# Editing a helical minibinder against a rhodanese domain

The binder covers a surface of loops and short helical stretches on a rhodanese domain-containing protein from Sphingomonas pokkalii. Nonpolar side chains, charged groups and exposed backbone lie side by side there, facing the two helices of the 84-residue minibinder.

Target sequence: MLTLHNVLRLASEYFRPRARPVEELSIEEARLRLEQQGALVFDCNLAEDYARRHLPGARHVGIDPPSRAQLPADRGAVLIFYCSARFCLSSHMAAREAVRLGYHRVCVMPDGIRSWAAAGFPLWRVEEAETADMAVS

Starting binder sequence: RSPRPDYYELRRLYKELYREQRRLYYALEAIEDALSSENSSDSSDSSSSASAYKDRLYYKIYQYNYILYRLYEYYREYRRLLER

In silico complex, binder last:
């Protein structure tokens, strides 16, 4: 059974990670790109988190590297990746992979869904969907 | 060299570490809610203690990010090798 100790040992190699520069958007900038430029938004959270809430229209990438099948055919499309909160890396790693796959207008929203929710911006939420289903007494 | 036979165990651990990091994010969210409430009270010393705890949570999240980054790159490379 692998332990946290063994994972730390595997991570102790001399390689220093280098993220390629990817445009970082504030939540306000991301909202404008979604509303005015037809940007596509990708949720890089766990499947259970996505199922509870996500940005309206977000496509689920999850915590693994995205594949071409999950991304649009148009390599010029504006892509925005987000995850939970600042310092969560899955959105940055997914954006890095999208650049490697040939996409030219790749962005991250580093403040994540937590800041989006705190600002009162629209969210899809399972509680609201379940409330609508239970409209019958 | 071929990927190691412990791939599925590493997958399980990766997801568990990610869930633990999510738990830390929820704890941070709760602390920030409490600090907002406390601004309407006269307890400034508890604000300092909560700020220190918040800093420890950020440090833990940062430590987990390093491990998760390394595992993410491992899975990307592993998947690349499997694609023939």
């Amino acid at each position: 059974m692998l332990t946290l100790h063994n994972v730390l040992r595997l991570a102790s190699e001399y390689f220093r990670p280098r993220a390629r520069p990817v445009e970082e958007l504030s939540i306000e900038e991301a909202r404008l790109r979604l509303e005015q430029q037809g940007a596509l938004v990708f949720d890089c959270n766990l499947a259970e988190d996505y199922a509870r809430r996500h940005l309206p229209g977000a496509r689920h990438v999850g915590i693994d590297p995205p594949s071409r099948a999950q991304l649009p055919a148009d390599r010029g499309a504006v892509l925005i990746f987000y995850c939970s909160a600042r310092f969560c890396l899955s959105s940055h790693m997914a954006a890095r992979e999208a650049v490697r796959l040939g996409y030219h207008r790749v962005c991250v929203m580093p403040d994540g869904i937590r800041s989006w929710a705190a600002a009162g911006f629209p969210l899809w939420r399972v509680e609201e969907a379940e409330t609508a289903d239970m409209a019958v007494s | 060299r071929s990927p190691r036979p412990d791939y599925y165990e590493l997958r399980r651990l990766y997801k568990e570490l990610y869930r633990e990091q999510r738990r830390l994010y929820y704890a941070l969210e709760a602390i920030e809610d409490a600090l907002s409430s406390e601004n309407s009270s006269d307890s400034s010393d508890s604000s300092s203690s909560a700020s220190a705890y918040k800093d420890r949570l950020y440090y833990k999240i940062y430590q987990y990010n390093y491990i998760l980054y390394r595992l993410y790159e491992y899975y990307r490379e592993y998947r690349r090798l499997l694609e023939r």

All structures and binding effects described here come from computation, not measurement. Each design edits the current lead, initially the starting binder, and is compared with it. Edits are always to the binder.

## Design 1: Y69N

Tyr69, on the binder's second helix, rests against target Phe15 and Met93. What is Y69N predicted to do to binding?

Result: Nothing notable, so the current lead stays. Asn69 keeps the Met93 contact and trades Phe15 for a hydrogen bond to target Arg96. The ring appears dispensable.

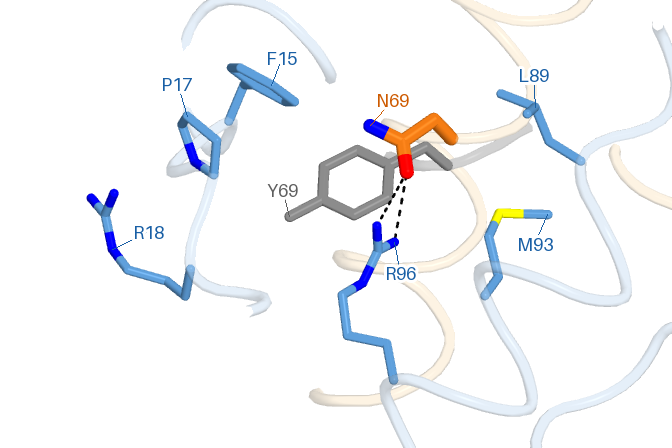
Y69N near target Phe15, Met93 and Arg96, with the old side chain gray, the new one orange and target residues blue. Dashes in these pictures mark polar contacts in a single prediction; the text follows the consensus of the predictions, so the two can differ.

## Design 2: R76W

Arg76, on the second helix, touches target Pro65 and forms a salt bridge with Glu97, but lies near the like-charged Arg100. With R76W, does the modelled binder become less sticky?

Result: No, it is about equally sticky, and the edit is dropped. Trp76 touches Pro65 and hydrogen-bonds to Glu97. Losing the repulsion may offset losing the salt bridge.

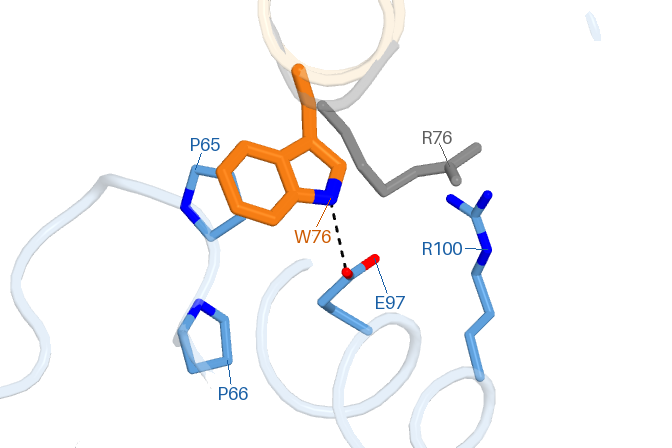
R76W beside target Pro65, Glu97 and Arg100.

## Design 3: Y25L

Tyr25, on the first helix, lies against target Ala85. Suppose someone swaps in Y25L. Is that an upgrade for predicted binding?

Result: Yes, and this becomes the current lead. The binder shifts, and Leu25 meets target Phe87 and Cys88, nonpolar partners that probably suit a compact, oily side chain. Binder Tyr26 takes over Ala85, while Glu29 reaches target Arg114.

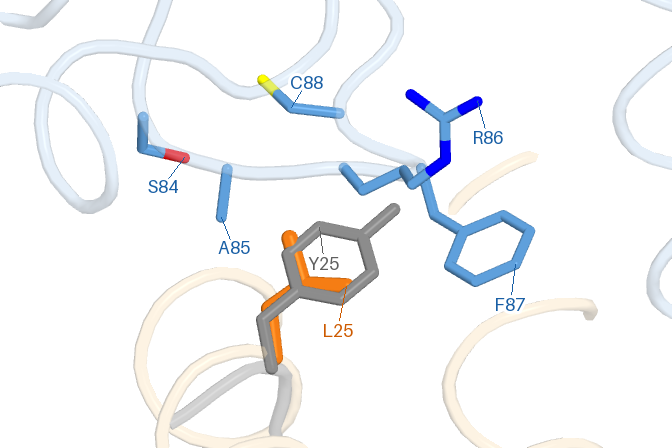
Y25L near target Ala85, Phe87 and Cys88, with the old binder laid onto the new pose.

## Design 4: K15E, D55S, Y72R

Binder Lys15 touches target Leu46, and Asp55 has no lasting partner. Tyr72, on the second helix, covers target Ile63, Asp64, Pro65 and Met93 and hydrogen-bonds to the Ala94 backbone. Which way do K15E, D55S and Y72R move predicted binding?

Result: Sharply downward, so none is kept. In a shifted pose, Glu15 touches Ile63 and Ser55 stays free. Arg72 retains Pro65 and Met93 and bonds to the Ile63 and Asp64 backbone. A charge may fit this largely nonpolar patch poorly, though the edits are not separated.

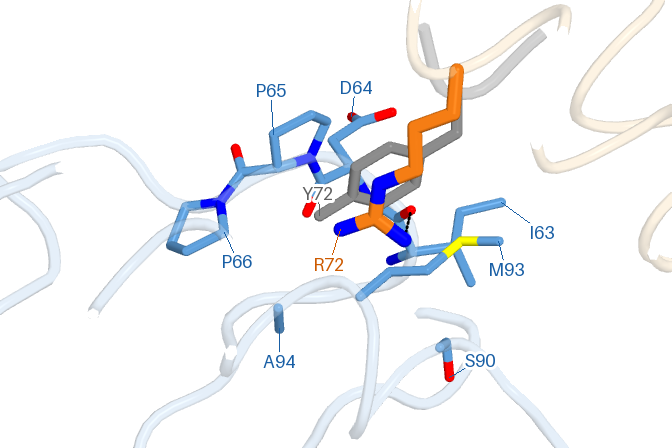
Y72R among target Ile63, Asp64, Pro65, Met93 and Ala94.

## Design 5: R19H, Y59I, Y62W

Arg19, on the first helix, lies against target Leu46 and pairs with Glu48. On the second, Tyr59 has no steady partner and Tyr62 touches target Leu8. What do R19H, Y59I and Y62W do to computed binding?

Result: They weaken it and are dropped. Ile59 reaches target Leu4, and Trp62 meets Val7, Ala11, Phe15 and Phe87. His19 keeps Leu46 but loses the salt bridge, a cost that may outweigh the added packing.

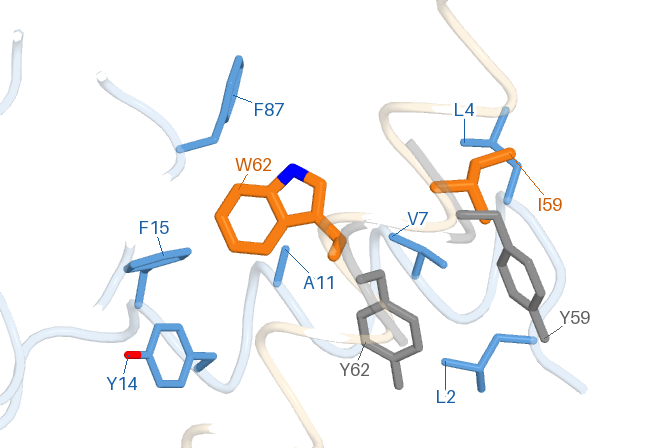
Y62W and Y59I near target Leu4, Val7, Ala11, Phe15 and Phe87.

## Design 6: Y18F, R19V, E73K

Tyr18, on the first helix, sits against target Leu46, Ile63 and Cys88, hydrogen-bonding to Asn45 and the Cys44 backbone. Binder Arg19 engages target Leu46 and Glu48, while Glu73 grazes Met93 and Arg100. With Y18F, R19V and E73K, is the binder predicted to be less sticky?

Result: Yes, less sticky, and the current lead stands. The pose moves. Phe18 keeps its packing and adds target Ser90, but has no hydroxyl for hydrogen bonds. Val19 only brushes Leu46, and Lys73 finds no partner. The lost polar bonds are a plausible cause.

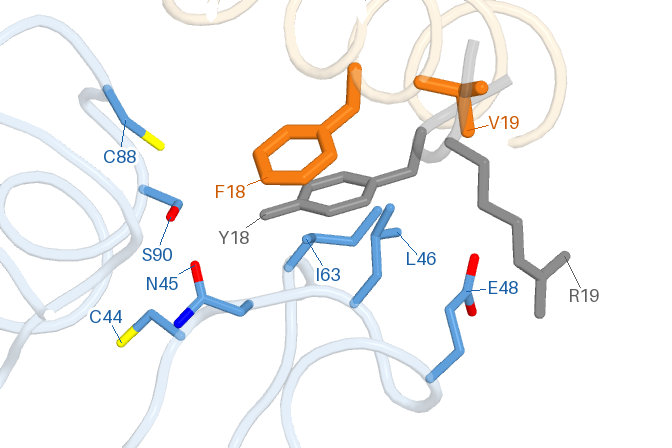
Y18F and R19V near target Cys44, Asn45, Leu46, Glu48 and Ile63.

## Design 7: Y62V, N65W, Y72V

On the second helix, Tyr62 touches target Leu8, Asn65 touches Leu89 and bonds to the Phe87 backbone, and Tyr72 spans the Pro65 and Met93 patch. Would Y62V, N65W and Y72V upgrade predicted binding?

Result: No, they are a large downgrade and are discarded. The binder cannot be placed reliably, so no contacts explain the result. Removing two rings and adding a bulky one between them may spoil the fit.

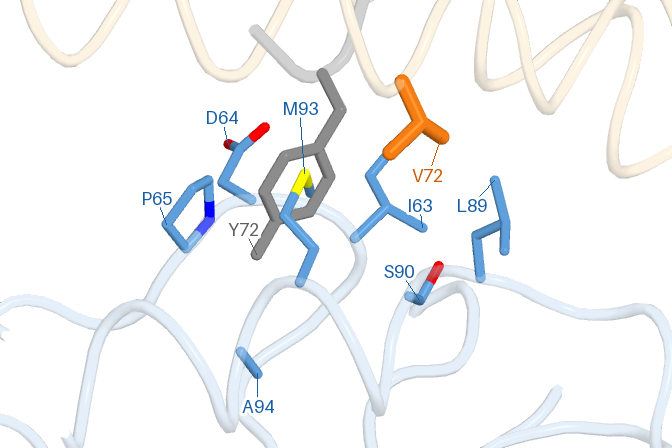
Y72V with target Ile63, Pro65, Met93 and Ala94.

## Design 8: E29Y, Y58I

Glu29, on the first helix, forms a salt bridge with target Arg114. Tyr58, on the second, touches target Phe87. In which direction, if any, do E29Y and Y58I shift modelled binding?

Result: Upward, and both enter the current lead. The binder repositions, with Ile58 still on Phe87. Tyr29 lies against target Ser84, Ala85 and Arg114, hydrogen-bonding to Ser84 and the Arg86 backbone. Binder Asp33 now pairs with Arg114. A ring with a polar tip seems suited to this loop, although Y58I may share the credit.

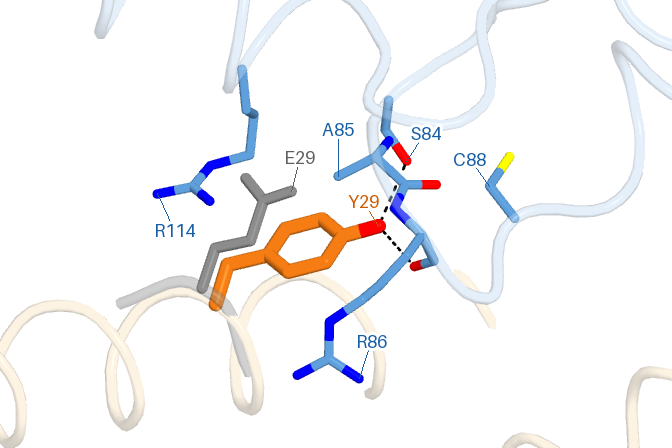
E29Y beside target Ser84, Ala85, Arg86 and Arg114, with the old binder laid onto the new pose.

## Design 9: L13Y, E32P, N65H

Binder Leu13 touches target Leu2, Glu32 pairs with Arg86, and Asn65 engages Leu89 and the Phe87 backbone. What are L13Y, E32P and N65H expected to do to binding?

Result: It holds steady, and none is adopted. The pose shifts, leaving Tyr13 and Pro32 without steady partners. His65 preserves both of asparagine's interactions and adds target Tyr14 and Phe15, perhaps balancing the lost salt bridges to Arg86 and Arg114.

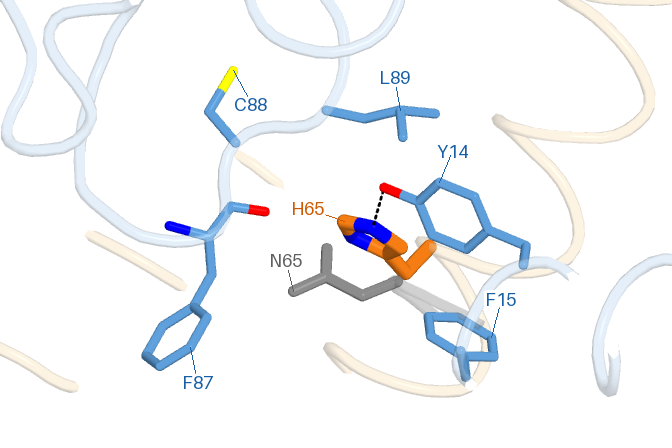
N65H among target Tyr14, Phe15, Phe87 and Leu89.

## Design 10: Y74I, R76W

Binder Tyr74 makes no lasting target contact. Arg76 touches target Pro65, Glu97 and Arg100, attracted by the acid and repelled by the base. With Y74I and R76W, does the modelled binder become less sticky?

Result: Yes, so both are dropped. Ile74 stays clear of the target, and Trp76 keeps the same neighbours, with a hydrogen bond replacing the salt bridge. R76W alone is neutral in Design 2, so Y74I or the changed background may be responsible; the contacts do not settle it.

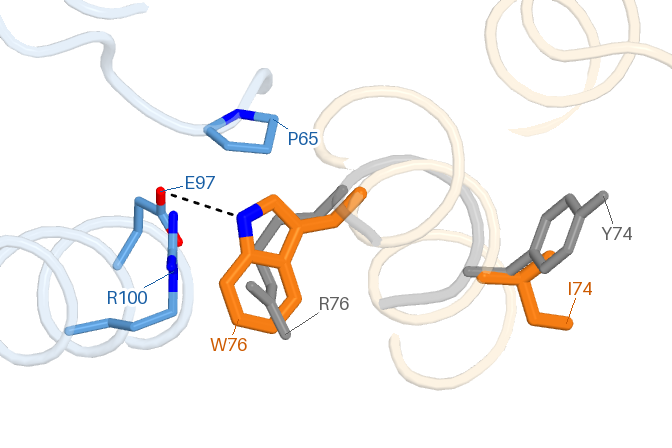
R76W and Y74I with target Pro65, Glu97 and Arg100, the old binder laid onto the new pose.

## Design 11: K54R, Y62D, R76A

On the second helix, Lys54 has no steady partner, Tyr62 now touches target Phe87, and Arg76 lies against Pro65, Glu97 and Arg100. Suppose K54R, Y62D and R76A go in. Is that a predicted upgrade?

Result: Yes, and all three join the current lead. Arg54 remains free, Asp62 just skims Phe87, and Ala76 touches only Pro65. Binder Tyr72 regains its bond to the target Ala94 backbone. Less bulk may let the helix settle, but no edit is isolated.

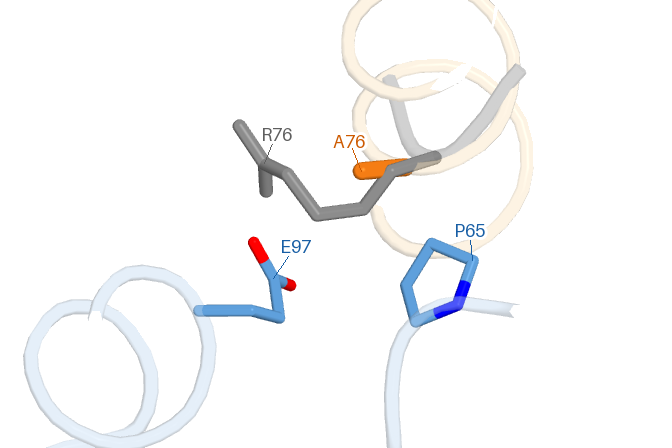
R76A near target Pro65 and Glu97, with the old binder laid onto the new pose.

## Design 12: R19K, Y59W, Y72V

Binder Arg19 engages target Leu46 and Glu48, and Tyr59 has no regular partner. Tyr72 covers target Asp64, Pro65 and Met93 and bonds to the Ala94 backbone. Which way does computed binding go with R19K, Y59W and Y72V?

Result: Downward, and the current lead stays. The pose shifts and Trp59 finds no partner. Lys19 keeps Leu46 but, despite its charge, misses Glu48. Val72 retains only Pro65 and Met93. Both replacements may be too short for their jobs.

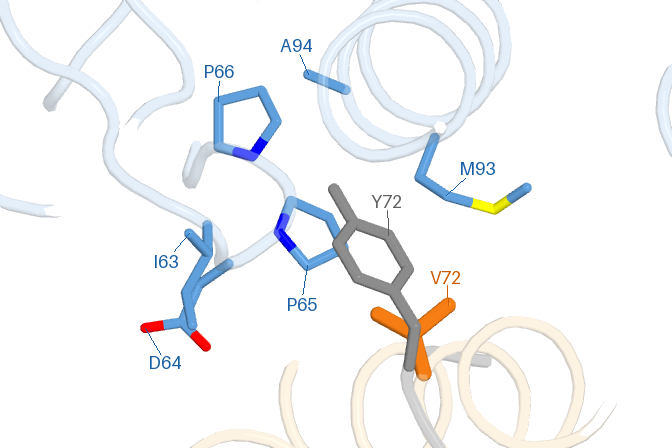
Y72V near target Asp64, Pro65, Met93 and Ala94.

## Design 13: R80D

Arg80, near the end of the second helix, pairs with target Glu97 while lying close to Arg100. What does R80D do to predicted binding?

Result: It weakens binding and is dropped. Asp80 pairs with Arg100 but sits near the like-charged Glu97, and binder Glu73 loses its own bridge to Arg100. The two acids probably compete for one partner.

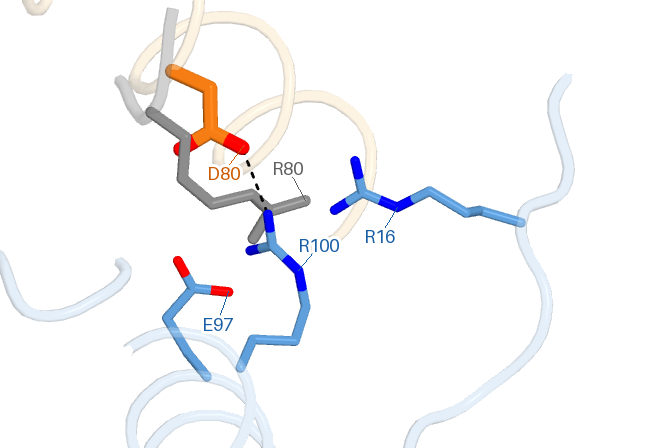
R80D near target Glu97 and Arg100, with the old binder laid onto the new pose.

## Design 14: R22H, Y72F

Arg22, on the first helix, touches target Leu46 and pairs with Asp49. Binder Tyr72 covers target Asp64, Pro65 and Met93 and bonds to the Ala94 backbone. With R22H and Y72F, is the binder expected to be less sticky?

Result: No, about equally sticky, so the current lead remains. His22 keeps Leu46 and hydrogen-bonds to Asp49. Phe72 loses the backbone bond but keeps its packing and adds target Glu97, suggesting the ring matters more than the hydroxyl. Binder Lys15 replaces Arg11 as the charged partner of Asp64.

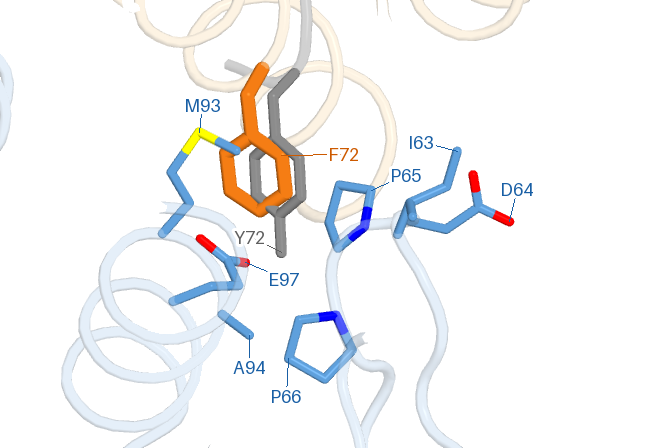
Y72F among target Asp64, Pro65, Met93, Ala94 and Glu97.

## Design 15: R11M, Y72F, A76M

Arg11, on the first helix, pairs with target Asp64. Binder Tyr72 covers target Asp64, Pro65 and Met93, and Ala76 touches Pro65. Would R11M, Y72F and A76M upgrade modelled binding?

Result: No, they are a large downgrade and are not kept. Met11 only grazes Asp64, though binder Lys15 steps in. Phe72 holds just Pro65 and Met93, and Met76 extends to target Glu97. Since Design 14 tolerates Y72F, suspicion falls on the other edits or the combination.

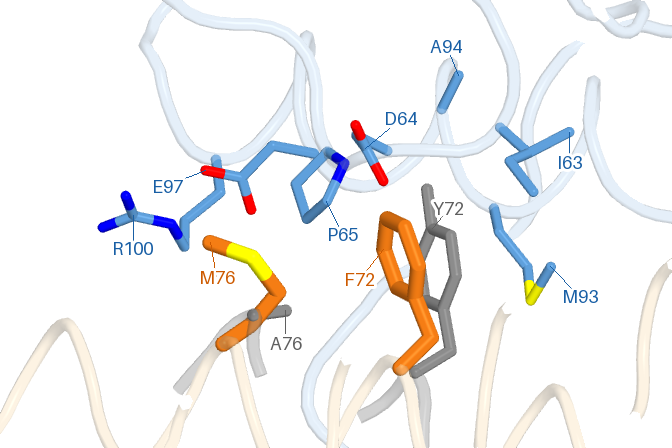
Y72F and A76M near target Asp64, Pro65, Met93 and Glu97.

## Design 16: Y69A

Binder Tyr69 rests on target Met93. In which direction, if any, does Y69A change predicted binding?

Result: There is no clear change, and tyrosine stays. Ala69 hardly reaches Met93. As with Y69N, the ring seems to contribute little.

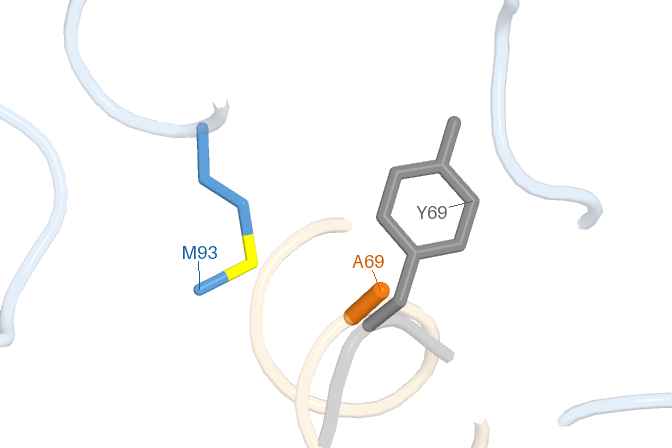
Y69A beside target Met93.

## Design 17: R22E, Y59I, I61E

Binder Arg22 touches target Leu46 and pairs with Asp49. Tyr59 has no steady partner, and Ile61 brushes target Phe87. What do R22E, Y59I and I61E do to computed binding?

Result: They weaken it greatly and are discarded. Ile59 stays free and Glu61 still only brushes Phe87. Glu22 loses Leu46 and puts a negative charge beside Asp49. That repulsion is the likeliest cause, since histidine is tolerated here, but it is not tested alone.

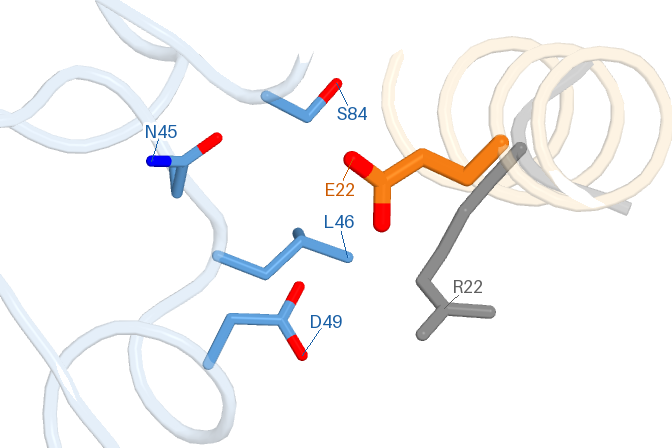
R22E near target Leu46 and Asp49.

## The overall best design

Design 11 is the best, carrying Y25L, E29Y, K54R, Y58I, Y62D and R76A. It is predicted to bind far better than the starting binder, with a confidently modelled interface.

Final binder sequence: RSPRPDYYELRRLYKELYREQRRLLYALYAIEDALSSENSSDSSDSSSSASAYRDRLIYKIDQYNYILYRLYEYYAEYRRLLER

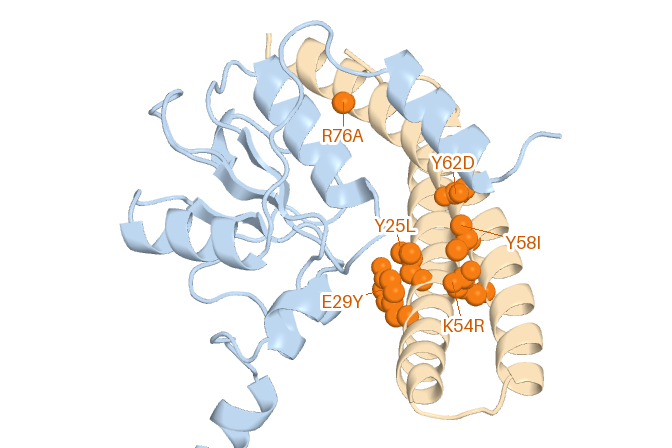
The final complex, with the target pale blue, the binder pale orange and side chains that differ from the start as orange spheres.

## What this target wants from a binder

Along the target loop from Ser84 to Cys88, the predictions favor leucine at binder position 25, the clearest single gain. They also favor Tyr29, which both packs and hydrogen-bonds, introduced together with Ile58 against target Phe87.

The target's acids appear to want positive partners: binder Arg11 for Asp64, Arg19 for Glu48, Arg22 for Asp49 and Arg80 for Glu97. Histidine can serve at 22, but every design replacing Arg19 fares worse, always alongside other edits.

Elsewhere, the models favor binder Tyr18 against target Leu46 and Ile63, a backbone hydrogen-bond partner such as asparagine or histidine at 65, and an aromatic ring at 72 over target Pro65 and Met93. Alanine is enough at 76, and position 69 is forgiving.

The predictions argue against acids at binder positions 22 and 80, against valine or arginine at 72, and against assuming that more contact means tighter binding. Most of these preferences come from combined edits and remain inferences.